# Stepwise mutation of a minibinder against a Butyrivibrio DUF3795 protein

The target is a DUF3795 domain-containing protein from an unclassified Butyrivibrio.

Target sequence: MPFSRHWIMHIEAMRRIKNKLCKIARKGVDPVAYCGFSCNHCFLSEWCGSCRTKHNVCSFATCAEDRICPNVRCCKEKDLDGCYECDELENCNKGFYIPSNDGANAAKGQALYIRKYGKKEFLKVHDRLHEKYDFQKTQEVLGQDYKEGLRILEESYME

Starting binder sequence: FKELEEAAKNAHKLSDKEKTKALKQAQEFQHKTLKKIVKAEGFDKGESIFVNMSKANKILVKL

A model of the two together, with the target as the first chain:
Amino acid sequence: MPFSRHWIMHIEAMRRIKNKLCKIARKGVDPVAYCGFSCNHCFLSEWCGSCRTKHNVCSFATCAEDRICPNVRCCKEKDLDGCYECDELENCNKGFYIPSNDGANAAKGQALYIRKYGKKEFLKVHDRLHEKYDFQKTQEVLGQDYKEGLRILEESYME
Amino acid sequence: FKELEEAAKNAHKLSDKEKTKALKQAQEFQHKTLKKIVKAEGFDKGESIFVNMSKANKILVKL
Repeated sequence: MPFSRHWIMHIEAMRRIKNKLCKIARKGVDPVAYCGFSCNHCFLSEWCGSCRTKHNVCSFATCAEDRICPNVRCCKEKDLDGCYECDELENCNKGFYIPSNDGANAAKGQALYIRKYGKKEFLKVHDRLHEKYDFQKTQEVLGQDYKEGLRILEESYME
Repeated sequence: FKELEEAAKNAHKLSDKEKTKALKQAQEFQHKTLKKIVKAEGFDKGESIFVNMSKANKILVKL
């Protein structure tokens, strides 16, 4: 580990502090992110205030130099509820959709599912998948190829 | 830390503006921590910083 004991103690303390603040901020807030991710099962839940809160503090935005998630910025500029309403979704490589890992591909497939079937149906299917798979496995299953991820979500709906 | 810890204790009573301030301060600590992880892990510098910071988040949650 690159951190001193002192720095590790600060990380642990900040995790506890941020978890409390983030849980309160997310209470009653739409769990479906602009990019199609579900905050209900996210591995960053202890560190994430969600992009749907009025505070606009999301762990993905935290990665950006200007602390603004490109997907959120784009949706607000286009007056969209989320990337799932965008006609350019399939070909989009902005922000979280930069094809860099299973999470990015999984999010796009999820956004395509939401576009076809709505957020309510997506949450049901996604919760069902998380009865079988933890977050990492779900990213692996849905994230190999976004079209395959979409197909898997559709098959899970049939159950 | 003292200010953030006090905010966390009283989080349910904070105004929206106070919640935003506390969450933004905590976000800055997370960003700094992610940057230290990126530097220490030696991720591919040819990769975008956004991607490398996202990889660092996976490490952070395991700490």

Nothing here was measured: all structures and effects on binding are computational predictions.

1. After p.Ala22Met, the predicted affinity for the target is about the same. Binder Ala22, in helix 2, rests against target Leu21, and the longer methionine finds no additional partner. There seems to be room for it but little to gain, so the starting design remains the incumbent.

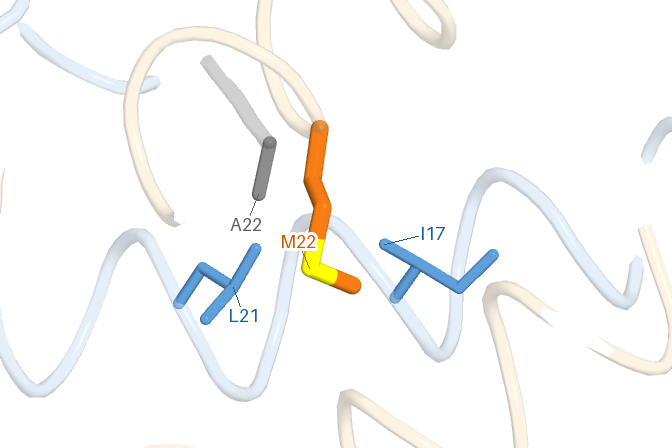
The p.Ala22Met site with target Ile17 and Leu21; in the close-ups, the old side chain is gray, the new one orange and the target's residues blue. Throughout, dashed lines are the polar contacts of just the one model drawn; a bond that most other predictions lack is treated as absent in the text.

2. Consider p.Glu28Asp with p.Gln30Ile, both in helix 2, which together are predicted to worsen binding. The shorter Asp28 keeps the salt bridge to target Arg67. Ile30 still packs against target Trp47 and Thr62 and adds Met14, but it cannot make the hydrogen bonds that Gln30 forms with target Lys18 and Ser59. Leaving those polar groups without their partner is the likelier cost, although the two mutations are not tested separately. Neither is kept.

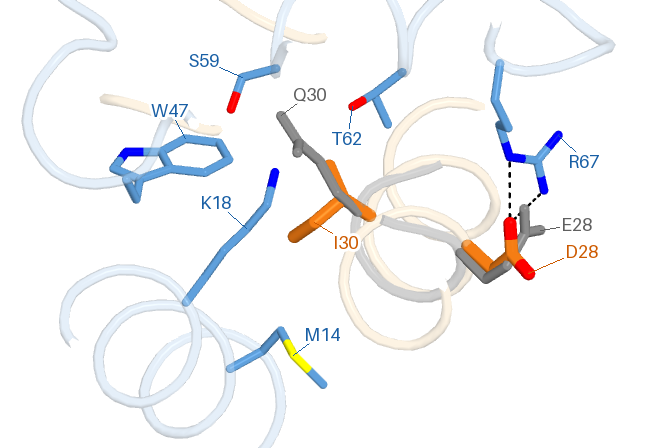
The p.Gln30Ile and p.Glu28Asp sites with target Met14, Lys18, Trp47, Ser59, Thr62 and Arg67.

3. For p.Glu5Met, the computed verdict on binding is little change. Binder Glu5, in helix 1, only grazes target Ile17, and methionine does the same. A hydrophobic side chain presumably earns little unless it is buried, and the incumbent stands.

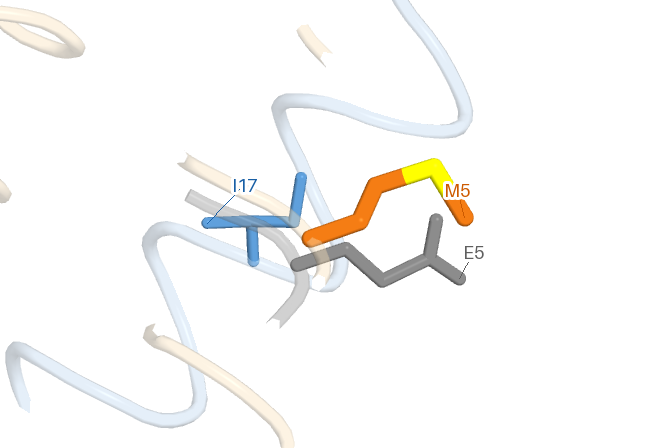
The p.Glu5Met site with target Ile17.

4. According to the structural model, p.Lys24Arg leaves binding essentially unaffected. Binder Lys24, in helix 2, lies against target Val57, whereas arginine keeps the charge but settles on no target residue. The lost contact appears to be worth little, and the mutation is not carried forward.

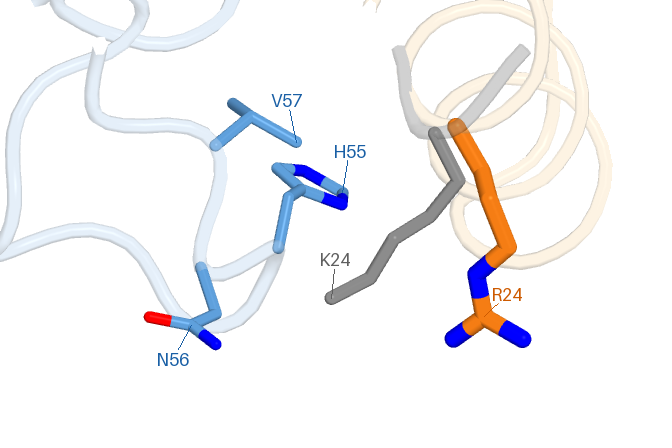
The p.Lys24Arg site with target His55, Asn56 and Val57.

5. After p.Phe29Tyr and p.Gln30Arg, the expected affinity is lower. The binder can no longer be placed reliably, so there are no new contacts to read. In the incumbent, Phe29 sits against target Trp7, His10, Ile11 and Met14, a largely hydrophobic surface where a hydroxyl could be hard to accommodate. Arginine at 30 would bring a longer, positive side chain to the spot where glutamine hydrogen-bonds to target Lys18. Either could be responsible, and both are discarded.

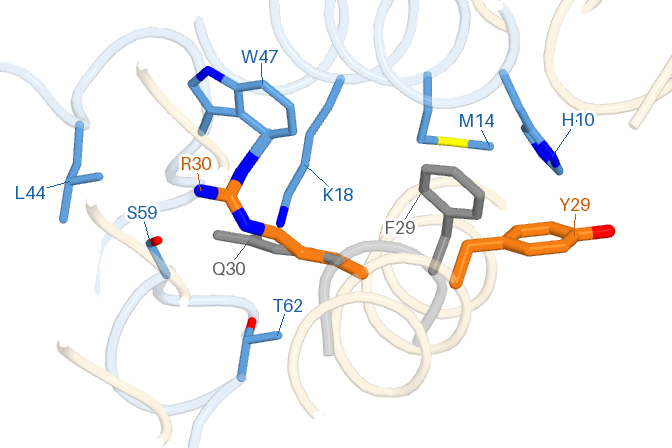
The p.Gln30Arg and p.Phe29Tyr sites with target His10, Met14, Lys18, Leu44, Trp47, Ser59 and Thr62.

6. Take p.Ala8Asn with p.His31Glu, a pair predicted to leave binding much as it is. In helix 1, Ala8 touches target Ile17 and Lys20; Asn8 stays on Ile17 and has a backbone hydrogen bond with Lys20. In helix 2, His31 hydrogen-bonds to target Arg67 and the Thr62 backbone, while Glu31 packs against Thr62 and Cys63 and forms a salt bridge with Arg67. Binder Glu28 meanwhile loses its own bridge to that arginine, so one ion pair may simply replace another. The incumbent is unchanged.

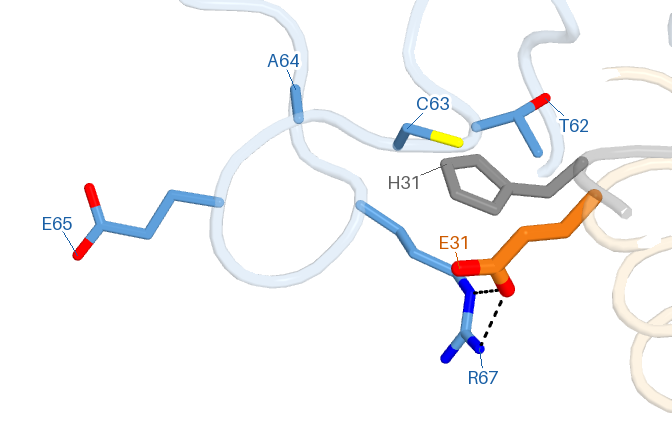
The p.His31Glu site with target Thr62, Cys63, Ala64, Glu65 and Arg67.

7. With p.Ala40Ser, the modelled verdict is that binding holds steady. Binder Ala40, in helix 2, just reaches target Pro2, and serine packs against it more closely. The added hydroxyl finds no hydrogen-bond partner on the target, which may be why the closer fit brings no benefit. Alanine stays.

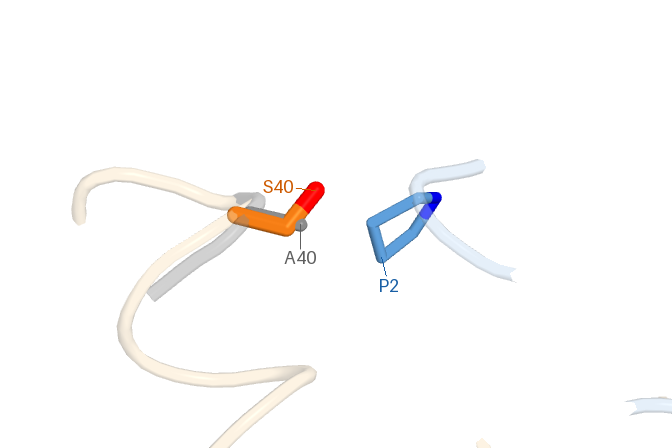
The p.Ala40Ser site with target Pro2.

8. In the structural model, p.Lys36Arg with p.Lys58Gln has no appreciable effect on binding. Arg36, in helix 2, lies against target Phe3 and Trp7 as lysine does, and both have long aliphatic stems suited to aromatic rings. Gln58, in helix 3, retains the lysine's contact with target Phe43 and adds a hydrogen bond to Asp102. The packing is thus preserved, the extra bond brings no evident net gain, and the pair is set aside.

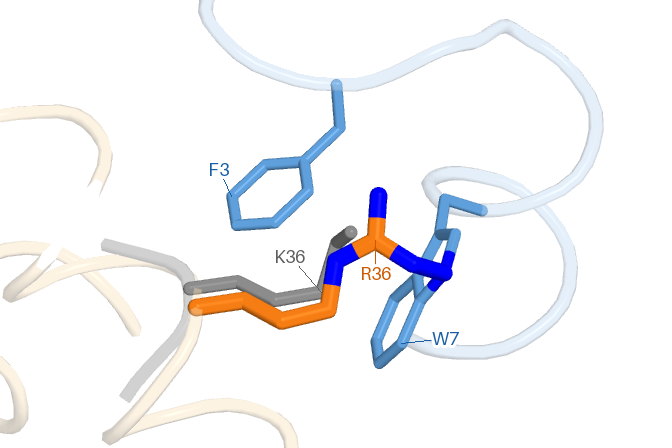
The p.Lys36Arg site with target Phe3 and Trp7.

9. After p.Glu5Asp, the computed affinity is about the same. Aspartate packs against target Ile17, which the glutamate only brushes, but a short acid has little to offer a hydrophobic side chain. Together with step 3, this suggests that binder position 5 is permissive. Glu5 remains.

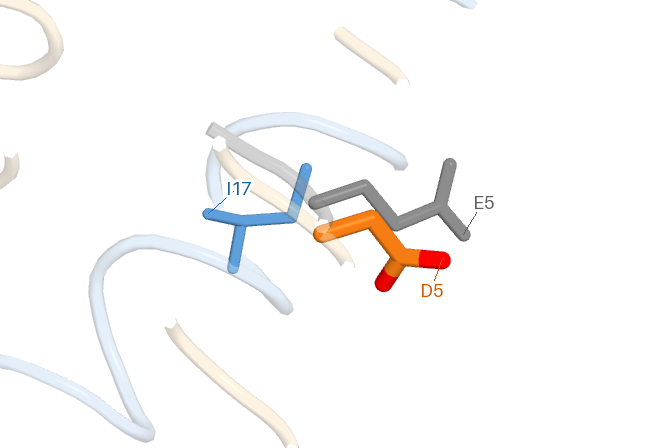
The p.Glu5Asp site with target Ile17.

10. Consider p.Ile37Trp with p.Phe50Tyr, which are expected to weaken binding. The model gives no trustworthy placement for this variant, so only the old contacts can guide us. Binder Ile37, in helix 2, meets target Phe3, and Phe50, in helix 3, nestles against target Phe60, Ala64 and Pro70. Tryptophan may be too bulky for the first site, or the tyrosine hydroxyl too polar for the second. The step cannot distinguish these explanations, and both mutations are dropped.

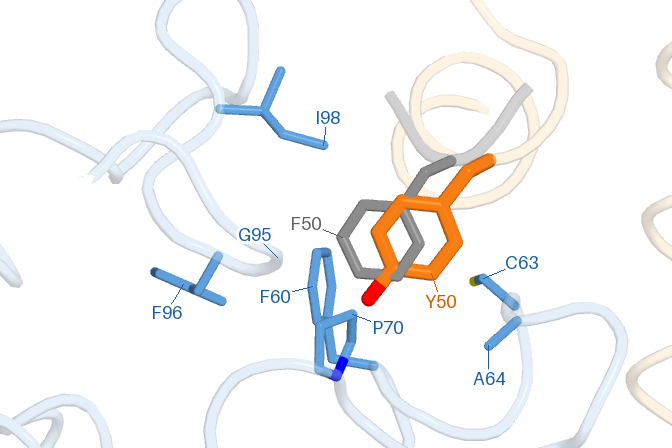
The p.Phe50Tyr site with target Phe60, Cys63, Ala64, Pro70, Gly95, Phe96 and Ile98.

11. The predicted verdict for p.Phe1Val is no real change in binding. At the binder's N-terminus, phenylalanine covers target His10, Ala13 and Met14, while the smaller valine reaches only His10. That so much contact can go suggests the terminal ring contributes little overall. The incumbent is retained.

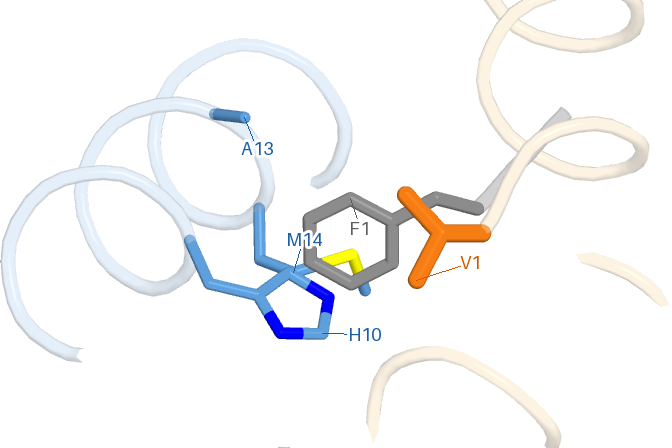
The p.Phe1Val site with target His10, Ala13 and Met14.

12. According to the model, p.Ala8Leu leaves binding at about the same level. Leucine keeps the alanine's contacts with target Ile17 and Lys20, extends to Leu21 and has a backbone hydrogen bond with Lys20. Elsewhere, binder Phe1 slips off target Ala13, and binder Val61 loses its backbone hydrogen bond to target Arg15. Position 8 evidently has room for a larger residue, but without a net gain, so Ala8 stays.

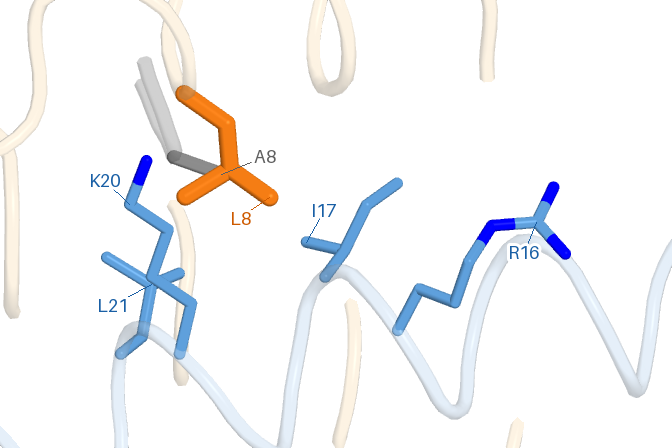
The p.Ala8Leu site with target Arg16, Ile17, Lys20 and Leu21.

13. After p.Lys19Leu and p.Glu41Val, the predicted affinity is higher. Binder Lys19, in helix 2, makes only glancing contact with target Ile24 and His55, whereas leucine packs against Leu21, Ala25 and His55. Neither glutamate nor valine at 41 makes a stable contact with the target. Exchanging a charge for a hydrophobic side chain on this mostly nonpolar patch is the natural explanation, though an indirect effect of Val41 cannot be excluded. Binder Ser54 also gains a contact with target Phe60, and the Val61 backbone bond to target Arg15 is lost. Both mutations are carried forward in the new incumbent.

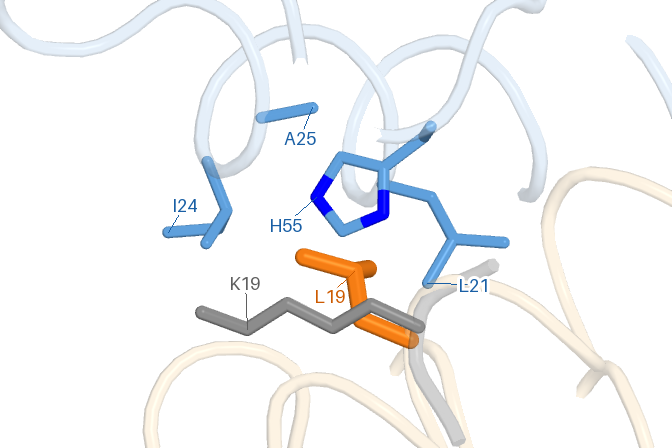
The p.Lys19Leu site with target Leu21, Ile24, Ala25 and His55.

14. Now take p.Lys36Val with p.Val61Ala, which together reduce modelled binding. Val36 keeps target Trp7 but trades Phe3 for Pro2. In helix 3, Val61 spans target Phe43 and Leu44, and alanine reaches only Phe43. Other contacts shift in both directions, including loss of the hydrogen bond from binder Gln30 to target Ser59. Shortening two side chains that cover hydrophobic surface plausibly loosens the fit, and valine is also a poorer helix former than lysine. The blame cannot be divided, and the incumbent from step 13 stands.

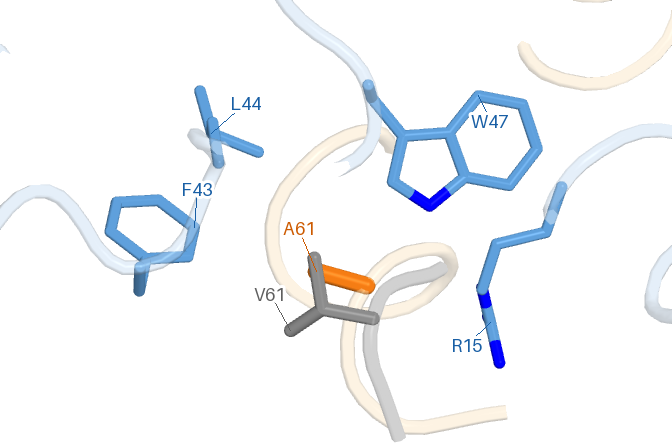
The p.Val61Ala site with target Arg15, Phe43, Leu44 and Trp47.

15. For p.Phe1Met, the computed verdict is improved binding. Methionine touches only target Met14, where phenylalanine also reaches His10 and Ala13, so the contacts do not explain the gain. Simply removing the ring is an unlikely reason, since valine made no difference in step 11, albeit in the starting design. Met1 joins Leu19 and Val41 in the incumbent.

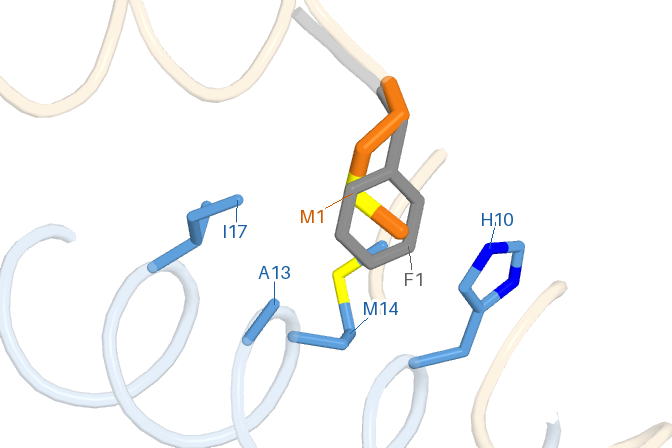
The p.Phe1Met site with target His10, Ala13, Met14 and Ile17.

16. According to the structural model, p.Glu5Asp with p.Ala8Gly decreases binding. In this incumbent, Glu5 packs against target Ile17, and Ala8 against Ile17 and Lys20; after the mutations, these contacts all become marginal. Asp5 alone was tolerated in step 9, so suspicion falls on glycine, which removes the contacting methyl group and tends to destabilize helices. That fits the tolerance of asparagine and leucine at position 8, but the background has changed and the two mutations may act together. Neither is kept.

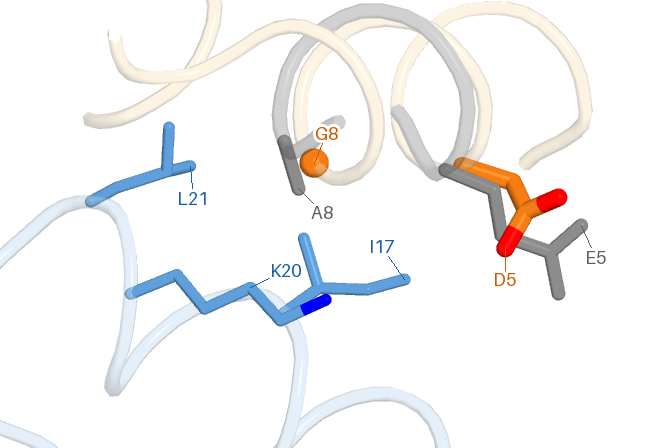
The p.Ala8Gly and p.Glu5Asp sites with target Ile17, Lys20 and Leu21.

The best design overall is the incumbent from step 15, carrying p.Phe1Met, p.Lys19Leu and p.Glu41Val. It is predicted to bind far better than the starting design, and its interface is modelled with confidence.

Final binder sequence: MKELEEAAKNAHKLSDKELTKALKQAQEFQHKTLKKIVKAVGFDKGESIFVNMSKANKILVKL

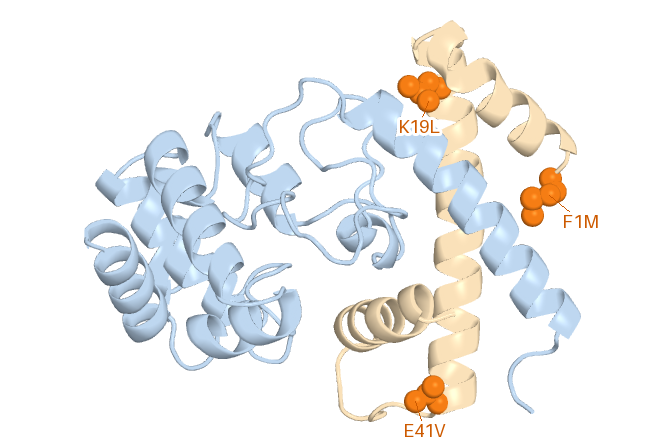
The whole final complex, with the target pale blue, the binder pale orange and the side chains that differ from the start shown as orange spheres.

For this target, the predictions favor broad hydrophobic packing around a polar center. On binder helix 2, Leu19 and Leu23 cover the patch around target Leu21 and His55, Phe29 lies on His10, Ile11 and Met14, and Ile37 meets Phe3. On helix 3, Phe50 fills the site around target Phe60 and Pro70, and Val61 covers Phe43 and Leu44. Position 36 suits a long side chain, lysine or arginine, against target Trp7. Helix 1 rests on target Ile17, with methionine preferred at the binder's N-terminus and alanine sufficient at position 8.

At the polar center, the models favor keeping binder Gln30 for its hydrogen bonds to target Lys18 and Ser59, along with partners for target Thr62 and Arg67, here Gln27, Glu28 and His31. The tested substitutions at 22, 24 and 40, and those made singly at 5, make little predicted difference. The changes to avoid are isoleucine or arginine at 30, tyrosine at 29 or 50, tryptophan at 37, shortening at 36 or 61, and glycine at 8. Each of these was tried only as part of a pair, so the individual warnings remain inferences.